# Substitutions in a nanobody against the SYK SH2 domain

The target was an SH2 domain of the tyrosine-protein kinase SYK from *Rattus norvegicus*.

Target sequence: YFFGNITREEAEDYLVQGGMTDGLYLLRQSRNYLGGFALSVAHNRKAHHYTIERELNGTYAISGGRAHASPADLCHYHSQEPEGLVCLLKKPF

Starting nanobody, numbered sequentially along the chain: QVQLQESGGGLVQPGGSLRLSCAASGSTDSIYGMGWYRQTPGNQRELVATIFSGGRTNYADSLKGRFTISRENAENTVYLQMNSLKPEDTAIYYCKYAKFDSRGNAVDYWGQGTQVTVSS

This is the structural model for those sequences.
């Protein structure tokens, strides 16, 4: 489900390819923040794009959310708890 | 766009209480999170508390039990109740709203900040 250095538009194209089903998601490198990531999630046939910033202590979080040791840990947490996401992460692309 | 106005800051003695409020105006549809951060000179802003549209809250571990975040559903207003204030709580407190723009991107909006000073 990790896609490296792709654009937001490319991420949307992948989600469309996967059927835009609720909870379909992918993780990608941030194009705007060095060392950061973006999480793209399908919900209600629409893509939602969250920034995951790397904090000075080496943890990762969505805006206002809990800190996680890695982007993978963040995705695992949100498979069980939506917190600030529009839905649970159900299926990686 | 979204404009945010904080109020409720000021000078208070140690052990005292303050309630901060932040009201949003402008394009307030698609707000999914509201929160408070604080900053002291020479340091990064740190999270104080967030309340998400689903009702979930997140507090900085060191502030649990002393601070409570809440919201007024009908008015896009978020509150921070601060109890048992200590001198180390002295900071500029900023409200932040997170919403989706028309393209589905998560975007943060920040207030101007309100000074809280805890001193005898």
């Amino acid at each position: 489900y990790f896609f490296g250095n792709i654009t937001r538009e490319e991420a949307e194209d992948y989600l469309v390819q996967g059927g835009m089903t609720d909870g379909l998601y992918l993780l990608r490198q941030s194009r705007n923040y060095l060392g950061g990531f973006a999480l793209s999630v399908a919900h209600n046939r629409k893509a939602h794009h969250y920034t995951i910033e790397r904090e000075l202590n080496g943890t990762y979080a969505i805006s206002g959310g809990r800190a996680h040791a890695s982007p993978a840990d963040l995705c695992h947490y949100h498979s069980q708890e939506p917190e600030g996401l529009v839905c649970l992460l159900k299926k990686p692309f | 766009q979204v404009q945010l106005q904080e109020s409720g800051g000021g000078l208070v003695q140690p052990g005292g209480s303050l309630r901060l409020s932040c009201a949003a105006s402008g394009s307030t549809d698609s707000i999914y999170g509201m929160g408070w951060y604080r900053q002291t000179p020479g340091n990064q802003r740190e999270l104080v508390a967030t309340i998400f549209s689903g009702g979930r809250t997140n507090y900085a571990d060191s502030l649990k039990g002393r601070f409570t975040i809440s919201r007024e559903n009908a008015e896009n207003t978020v509150y921070l109740q601060m109890n048992s204030l200590k001198p180390e709580d002295t900071a500029i407190y900023y409200c932040k709203y997170a919403k989706f723009d028309s393209r589905g991107n998560a975007v943060d909006y920040w207030g101007q900040g309100t000074q809280v000073t805890v001193s005898s």

All structures and binding effects described here were predicted by computation, and none was measured.

## Step 1: Arg103Glu

Arg103Glu, in the nanobody's CDR3, left predicted affinity about the same. Arg103 had formed a salt bridge with target Glu9 while lying against the like-charged target Arg8. Glutamate paired with Arg8 instead, so one charge pairing probably just replaced another. The starting design remained the template, the best design so far and the basis for the next substitution.

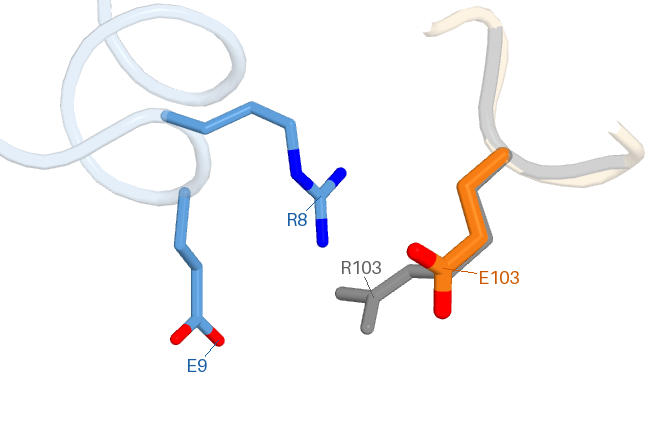
Arg103Glu beside target Arg8 and Glu9, with the old side chain in gray, the new one in orange and target residues in blue. These views use one predicted model apiece and draw its polar contacts as dashes; the description keeps to bonds found in a majority of the models.

## Step 2: Tyr32Trp

In CDR1, Tyr32Trp was predicted to weaken binding. Tyrosine had rested against target Tyr50, and tryptophan kept that contact while also reaching target Ser63 and Gly84. Touching more of the target did not help, perhaps because the larger ring fitted the site less comfortably. Tyr32 stayed.

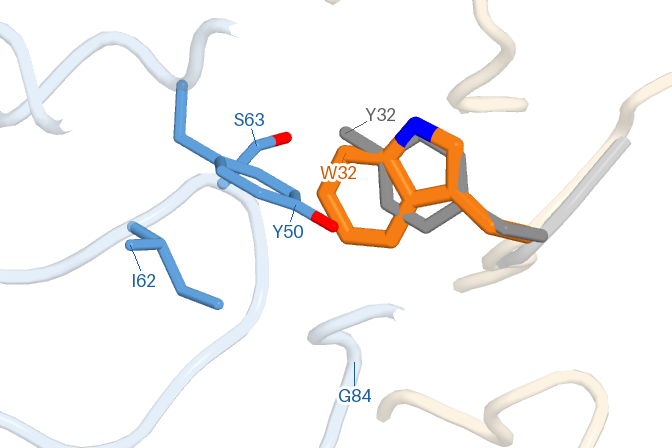
Tyr32Trp with target Tyr50, Ile62, Ser63 and Gly84.

## Step 3: Asn105Asp

Predicted affinity increased with Asn105Asp in CDR3. Asparagine had only grazed target Arg8 and His49, whereas aspartate formed a salt bridge with Arg8. Adding a negative charge with almost no change in shape plausibly suited this basic spot, although the binder's Ala106 lost its contact with target Tyr50. This variant became the template.

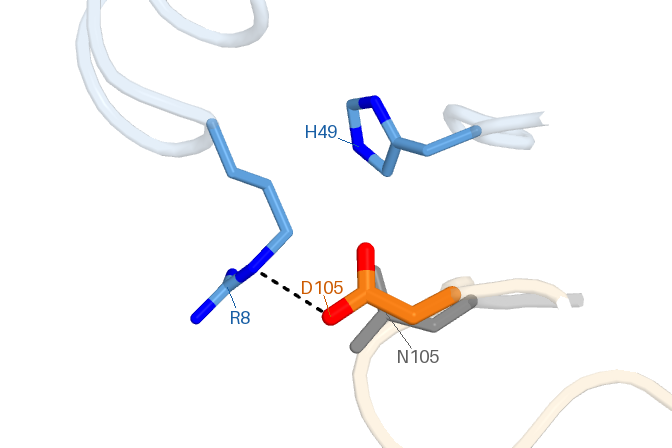
Asn105Asp with target Arg8 and His49.

## Step 4: Tyr32Trp

Repeated on the template carrying Asp105, Tyr32Trp was again computed to be unfavorable and was dropped. As before, the indole extended this position's reach from target Tyr50 to Ser63 and Gly84. Elsewhere, binder Arg56 lost contact with target Glu83, and binder Arg103 lost its salt bridge to target Glu9, suggesting that the extra bulk shifted the fit.

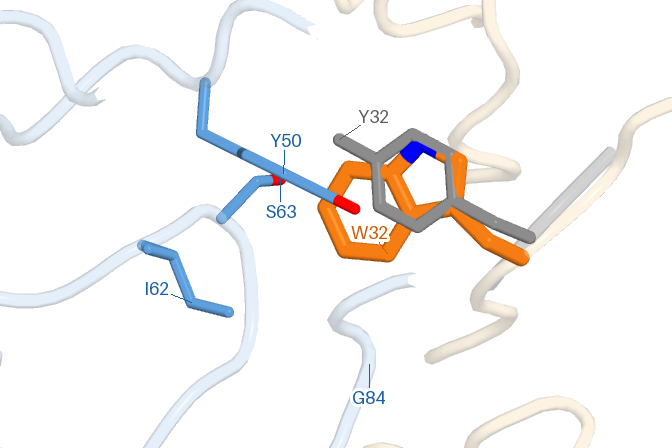
Tyr32Trp among target Tyr50, Ile62, Ser63 and Gly84.

## Step 5: Lys96Tyr

The variant with Lys96Tyr, at the base of CDR3, was predicted to bind worse. Lysine had donated a hydrogen bond to target Ser63, but tyrosine only brushed Ser63 and Gly64. A rigid ring probably could not place its polar group where the flexible lysine had. The Arg56 and Arg103 contacts lost in step 4 disappeared here too, and Lys96 was retained.

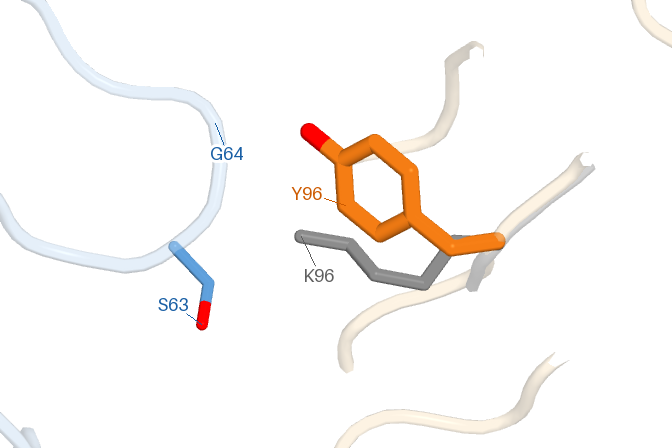
Lys96Tyr next to target Ser63 and Gly64.

## Step 6: Phe52Thr

Phe52Thr, in CDR2, was predicted to weaken binding greatly. In the template, the phenyl ring lay across target Gly64, Gly65, Glu83 and Gly84. Glycines leave the backbone exposed, offering a surface that a flat ring can probably cover much better than a short threonine. The variant could not be placed reliably on the target, so its contacts were unknown, and it was discarded.

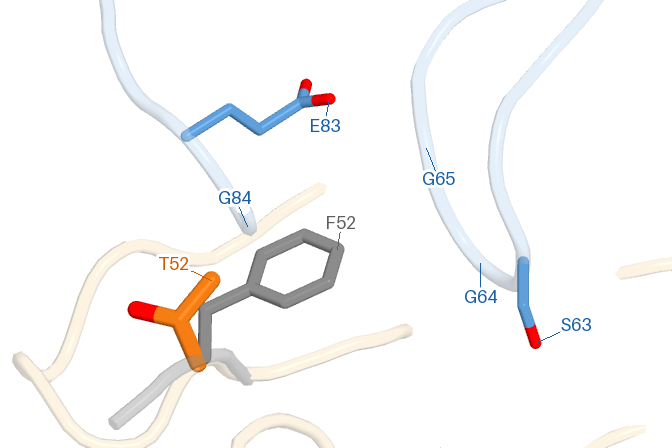
Phe52Thr laid onto the template's pose, with target Ser63, Gly64, Gly65, Glu83 and Gly84.

## Step 7: Arg56Asp

The CDR2 charge reversal Arg56Asp was computed to be roughly neutral. Arginine had touched target Glu81 and Glu83, forming a salt bridge with Glu81. Aspartate gave up Glu81 but stayed against Glu83 and hydrogen-bonded to its backbone, which may have compensated. Binder Phe52 also lost contact with target Gly64, and binder Arg103 its bridge to target Glu9. The template was unchanged.

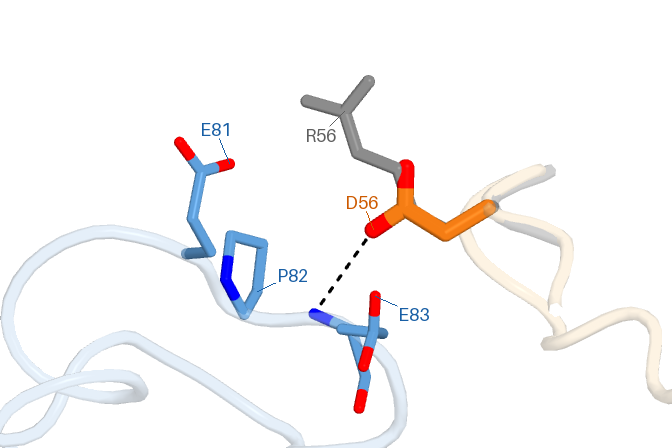
Arg56Asp alongside target Glu81, Pro82 and Glu83.

## Step 8: Arg103Leu

Predicted affinity hardly moved with Arg103Leu in CDR3. Leucine still leaned on target Arg8, but both the salt bridge to target Glu9 and the like-charge encounter with Arg8 were gone. Those effects may have cancelled. Together with step 1, this suggested that charge at position 103 mattered little, and arginine stayed.

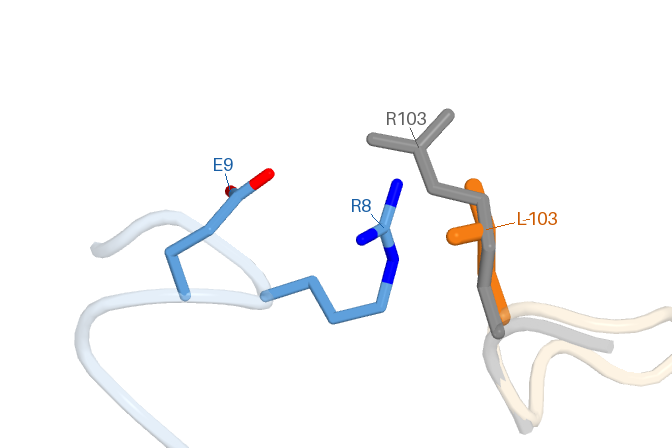
Arg103Leu with target Arg8 and Glu9.

## Step 9: Asn58Pro

Asn58Pro, in CDR2, decreased predicted affinity and was not kept. Asparagine had hydrogen-bonded to the backbone of target Gly64 and Gly65 and rested against Arg66. Proline, which has no hydrogen-bond donor, touched target Glu83 instead. Binder Ala106 regained contact with target Tyr50 and binder Arg103 lost its bridge to target Glu9, but the missing backbone bonds seemed the likeliest cause.

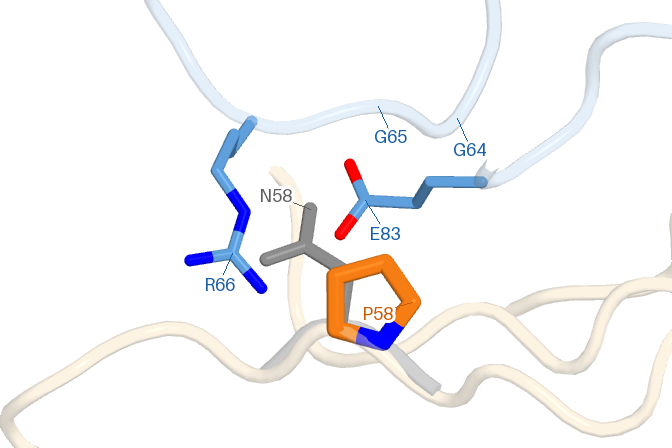
Asn58Pro with target Gly64, Gly65, Arg66 and Glu83.

## Step 10: Phe100Trp

Enlarging a CDR3 ring through Phe100Trp was computed to be unfavorable. Phenylalanine had nestled against target His48, Tyr50 and Val86. Tryptophan kept His48 and Tyr50 but lost Val86, so despite its size it apparently matched this patch less well. The template kept Phe100.

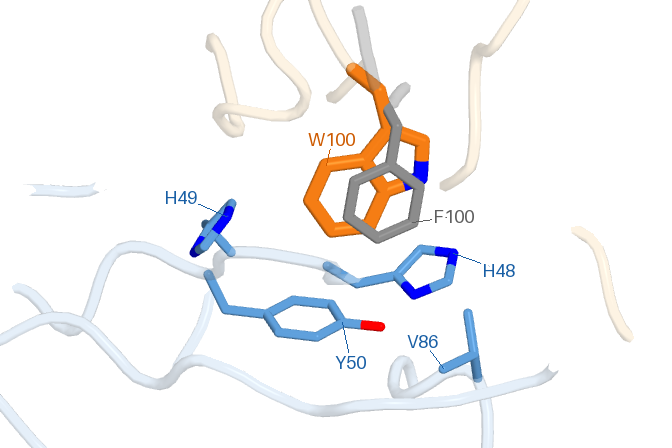
Phe100Trp with target His48, His49, Tyr50 and Val86.

## Step 11: Asn58Ser

With Asn58Ser in CDR2, predicted affinity decreased sharply. No dependable binding arrangement emerged, and the substitution was rejected. Serine is polar but shorter than asparagine and lacks its amide, so it probably could not reproduce the bonds to the backbone of target Gly64 and Gly65. The contacts did not explain why it fared worse than proline.

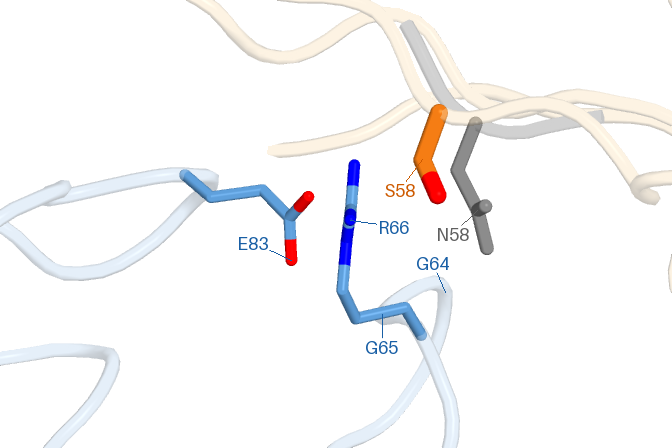
Asn58Ser near target Gly64, Gly65, Arg66 and Glu83.

## Step 12: Arg56Lys

The CDR2 variant Arg56Lys was predicted to bind about as well as the template, which it did not replace. Lysine preserved the contacts with target Glu81 and Glu83, including the Glu81 salt bridge, as might be expected of another long cation. Elsewhere, binder Tyr32 gained target Gly84, while binder Gln44 and Phe52 lost target Leu56 and Gly64, respectively.

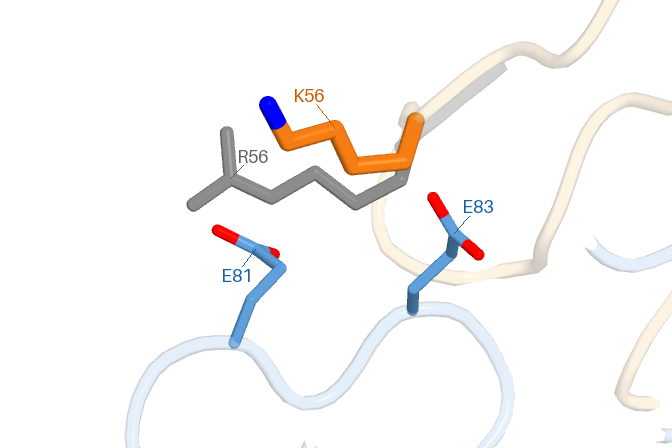
Arg56Lys beside target Glu81 and Glu83.

## Step 13: Phe52Ile

Phe52Ile, in CDR2, was computed to be strongly unfavorable, and the variant's position on the target was uncertain. Isoleucine is hydrophobic, but it is branched and lacks a flat face. Hydrophobicity alone therefore seemed insufficient to replace the ring over target Gly64, Gly65, Glu83 and Gly84. Phenylalanine remained.

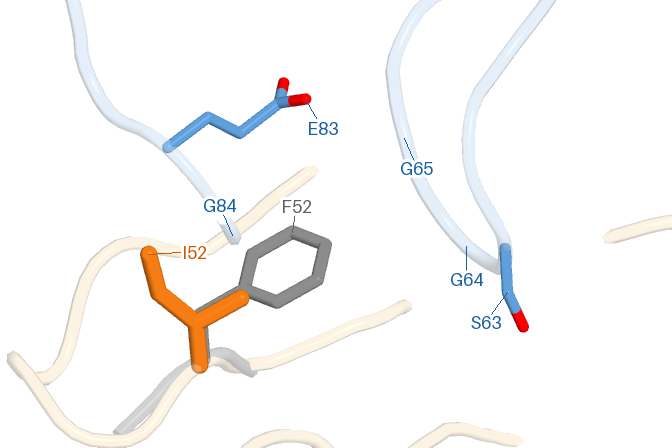
Phe52Ile superimposed on the template's pose, with target Ser63, Gly64, Gly65, Glu83 and Gly84.

## Step 14: Gly104Ala

Adding a methyl group to CDR3 through Gly104Ala was predicted to weaken binding. The backbone-to-backbone hydrogen bond with target His49 survived, but binder Phe100 lost contact with target His48. Binder Tyr32 gained target Gly84, and binder Arg103 gained a backbone hydrogen bond to target Arg8. Glycine may have allowed a loop shape that alanine strained, and it was retained.

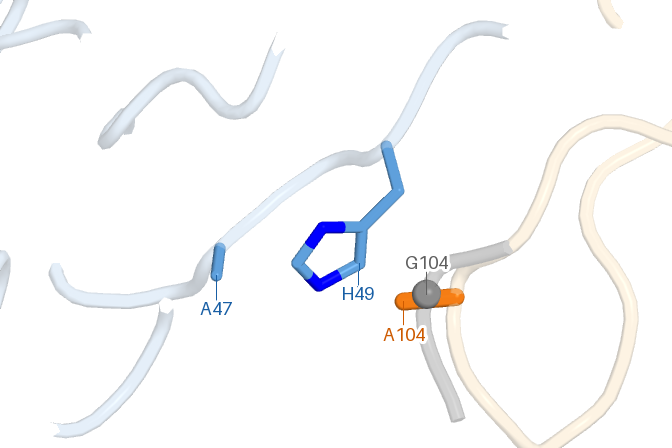
Gly104Ala with target Ala47 and His49.

## Step 15: Phe100His

Predicted affinity decreased with Phe100His in CDR3, so the template stood. Histidine stayed against target His48 and Tyr50 and added a hydrogen bond to the His49 backbone, while binder Tyr32 picked up target Gly84. Like tryptophan, however, histidine lost target Val86. That shared loss suggested that the nonpolar contact was worth more than the new polar one.

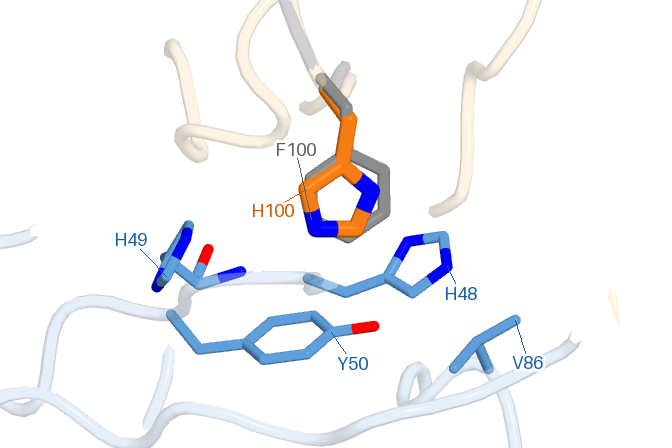
Phe100His among target His48, His49, Tyr50 and Val86.

## Step 16: Phe52Ser

The CDR2 variant Phe52Ser was predicted to bind far worse and was set aside. Its modelled complex was too uncertain for contacts to be read. Serine offers little surface to cover the target's loops around Gly64 and Gly84. Threonine, isoleucine and serine differ in size and polarity, so their common outcome pointed to loss of the aromatic ring.

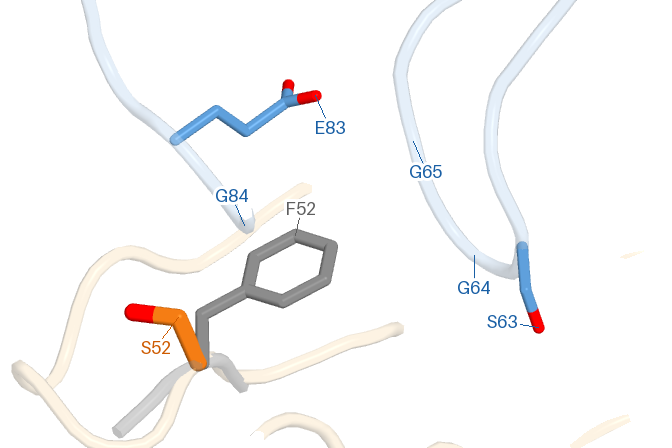
Phe52Ser placed on the template's pose, with target Ser63, Gly64, Gly65, Glu83 and Gly84.

## Step 17: Ala106Leu

Ala106Leu, in CDR3, was predicted to strengthen binding. Leucine kept alanine's backbone-to-backbone hydrogen bond with target His49 and made no new target contact itself. The gains appeared at binder Tyr32, which now lay against target Ser63 and Gly84 and hydrogen-bonded to the Ser63 backbone. The larger side chain may have acted indirectly, by helping to seat the binder's loops. This variant became the template.

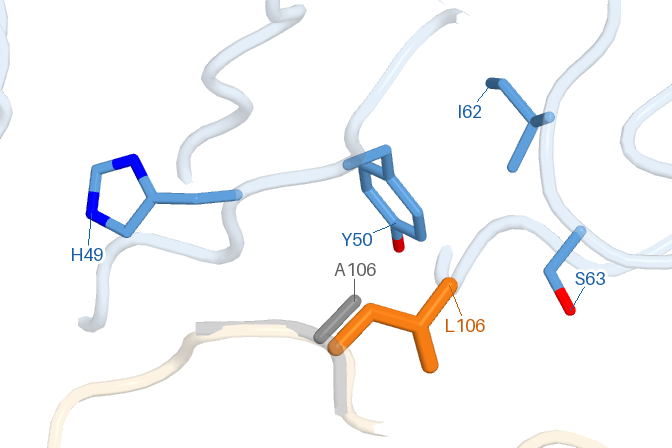
Ala106Leu with target His49, Tyr50, Ile62 and Ser63.

## Step 18: Thr50Glu

Thr50Glu, in CDR2, caused a large decrease in predicted affinity and was not adopted. Threonine had sat against target Gly64 and hydrogen-bonded to its backbone. No trustworthy placement was found for the variant. A longer, charged side chain probably had neither the room nor a charge partner so close to the target's main chain.

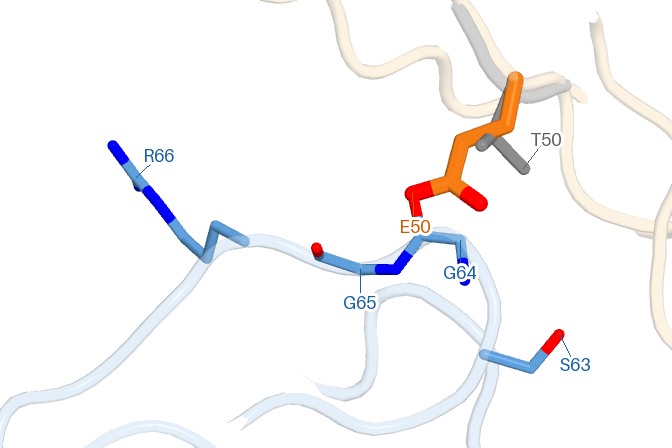
Thr50Glu laid onto the template's pose, with target Ser63, Gly64, Gly65 and Arg66.

## Step 19: Tyr32Arg

In CDR1, Tyr32Arg was computed to be highly unfavorable. Tyrosine's contacts with target Tyr50, Ser63 and Gly84 vanished, including its hydrogen bond, and arginine formed a salt bridge with target Asp13 instead. Binder framework residues Gln44 and Leu47 also lost target Leu56 and Gly64, respectively. This suggested a shifted binding arrangement whose new salt bridge did not repay the losses. The template kept Tyr32.

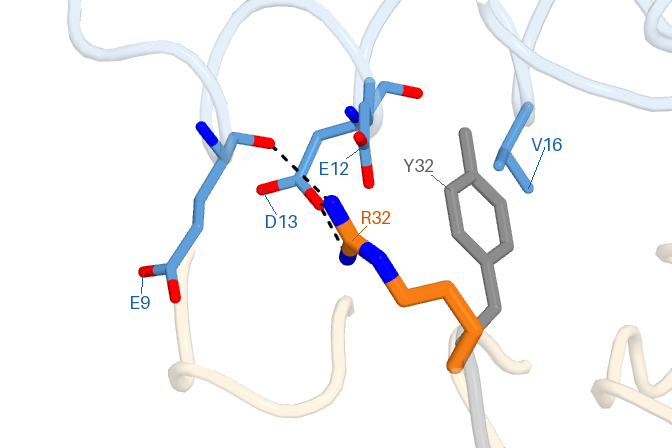
Tyr32Arg with the template laid onto the variant's pose, showing target Glu9, Glu12, Asp13 and Val16.

## The best design and what the target wants

The best design carried Asn105Asp and Ala106Leu. It was predicted to bind far better than the starting nanobody, although confidence in its modelled interface was only moderate.

Final sequence: QVQLQESGGGLVQPGGSLRLSCAASGSTDSIYGMGWYRQTPGNQRELVATIFSGGRTNYADSLKGRFTISRENAENTVYLQMNSLKPEDTAIYYCKYAKFDSRGDLVDYWGQGTQVTVSS

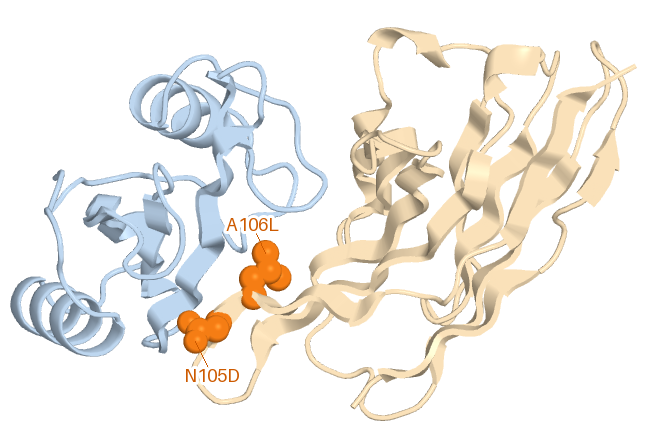
The whole final complex, with the target in pale blue, the binder in pale orange and the side chains from Asn105Asp and Ala106Leu as orange spheres.

The predictions favored a close fit to the backbone of the target's Ser63–Gly65 loop. On the binder, that meant a flat aromatic ring at Phe52, an amide at Asn58, a small polar side chain at Thr50 and a flexible hydrogen-bond donor at Lys96. Binder Tyr37, Leu47 and Asp108 also contacted this loop but were never varied.

Along the target's His48–Tyr50 strand, the predictions favored binder Phe100, which also reached target Val86, and Gly104 and Leu106, whose backbones paired with target His49. Tyrosine suited binder position 32, spanning target Tyr50, Ser63 and Gly84, and aspartate suited position 105, opposite target Arg8. Binder positions 56 and 103 tolerated even charge reversal, so a modelled salt bridge did not by itself mark an important residue.

The predictions argued against removing the ring at binder position 52, giving up the amide at 58, placing long charged side chains at 32 or 50, and adding bulk at 32, 96, 100 or 104. They favored preserving the rings and backbone hydrogen bonds already fitted to the target, and offering its Arg8 an acidic partner from position 105.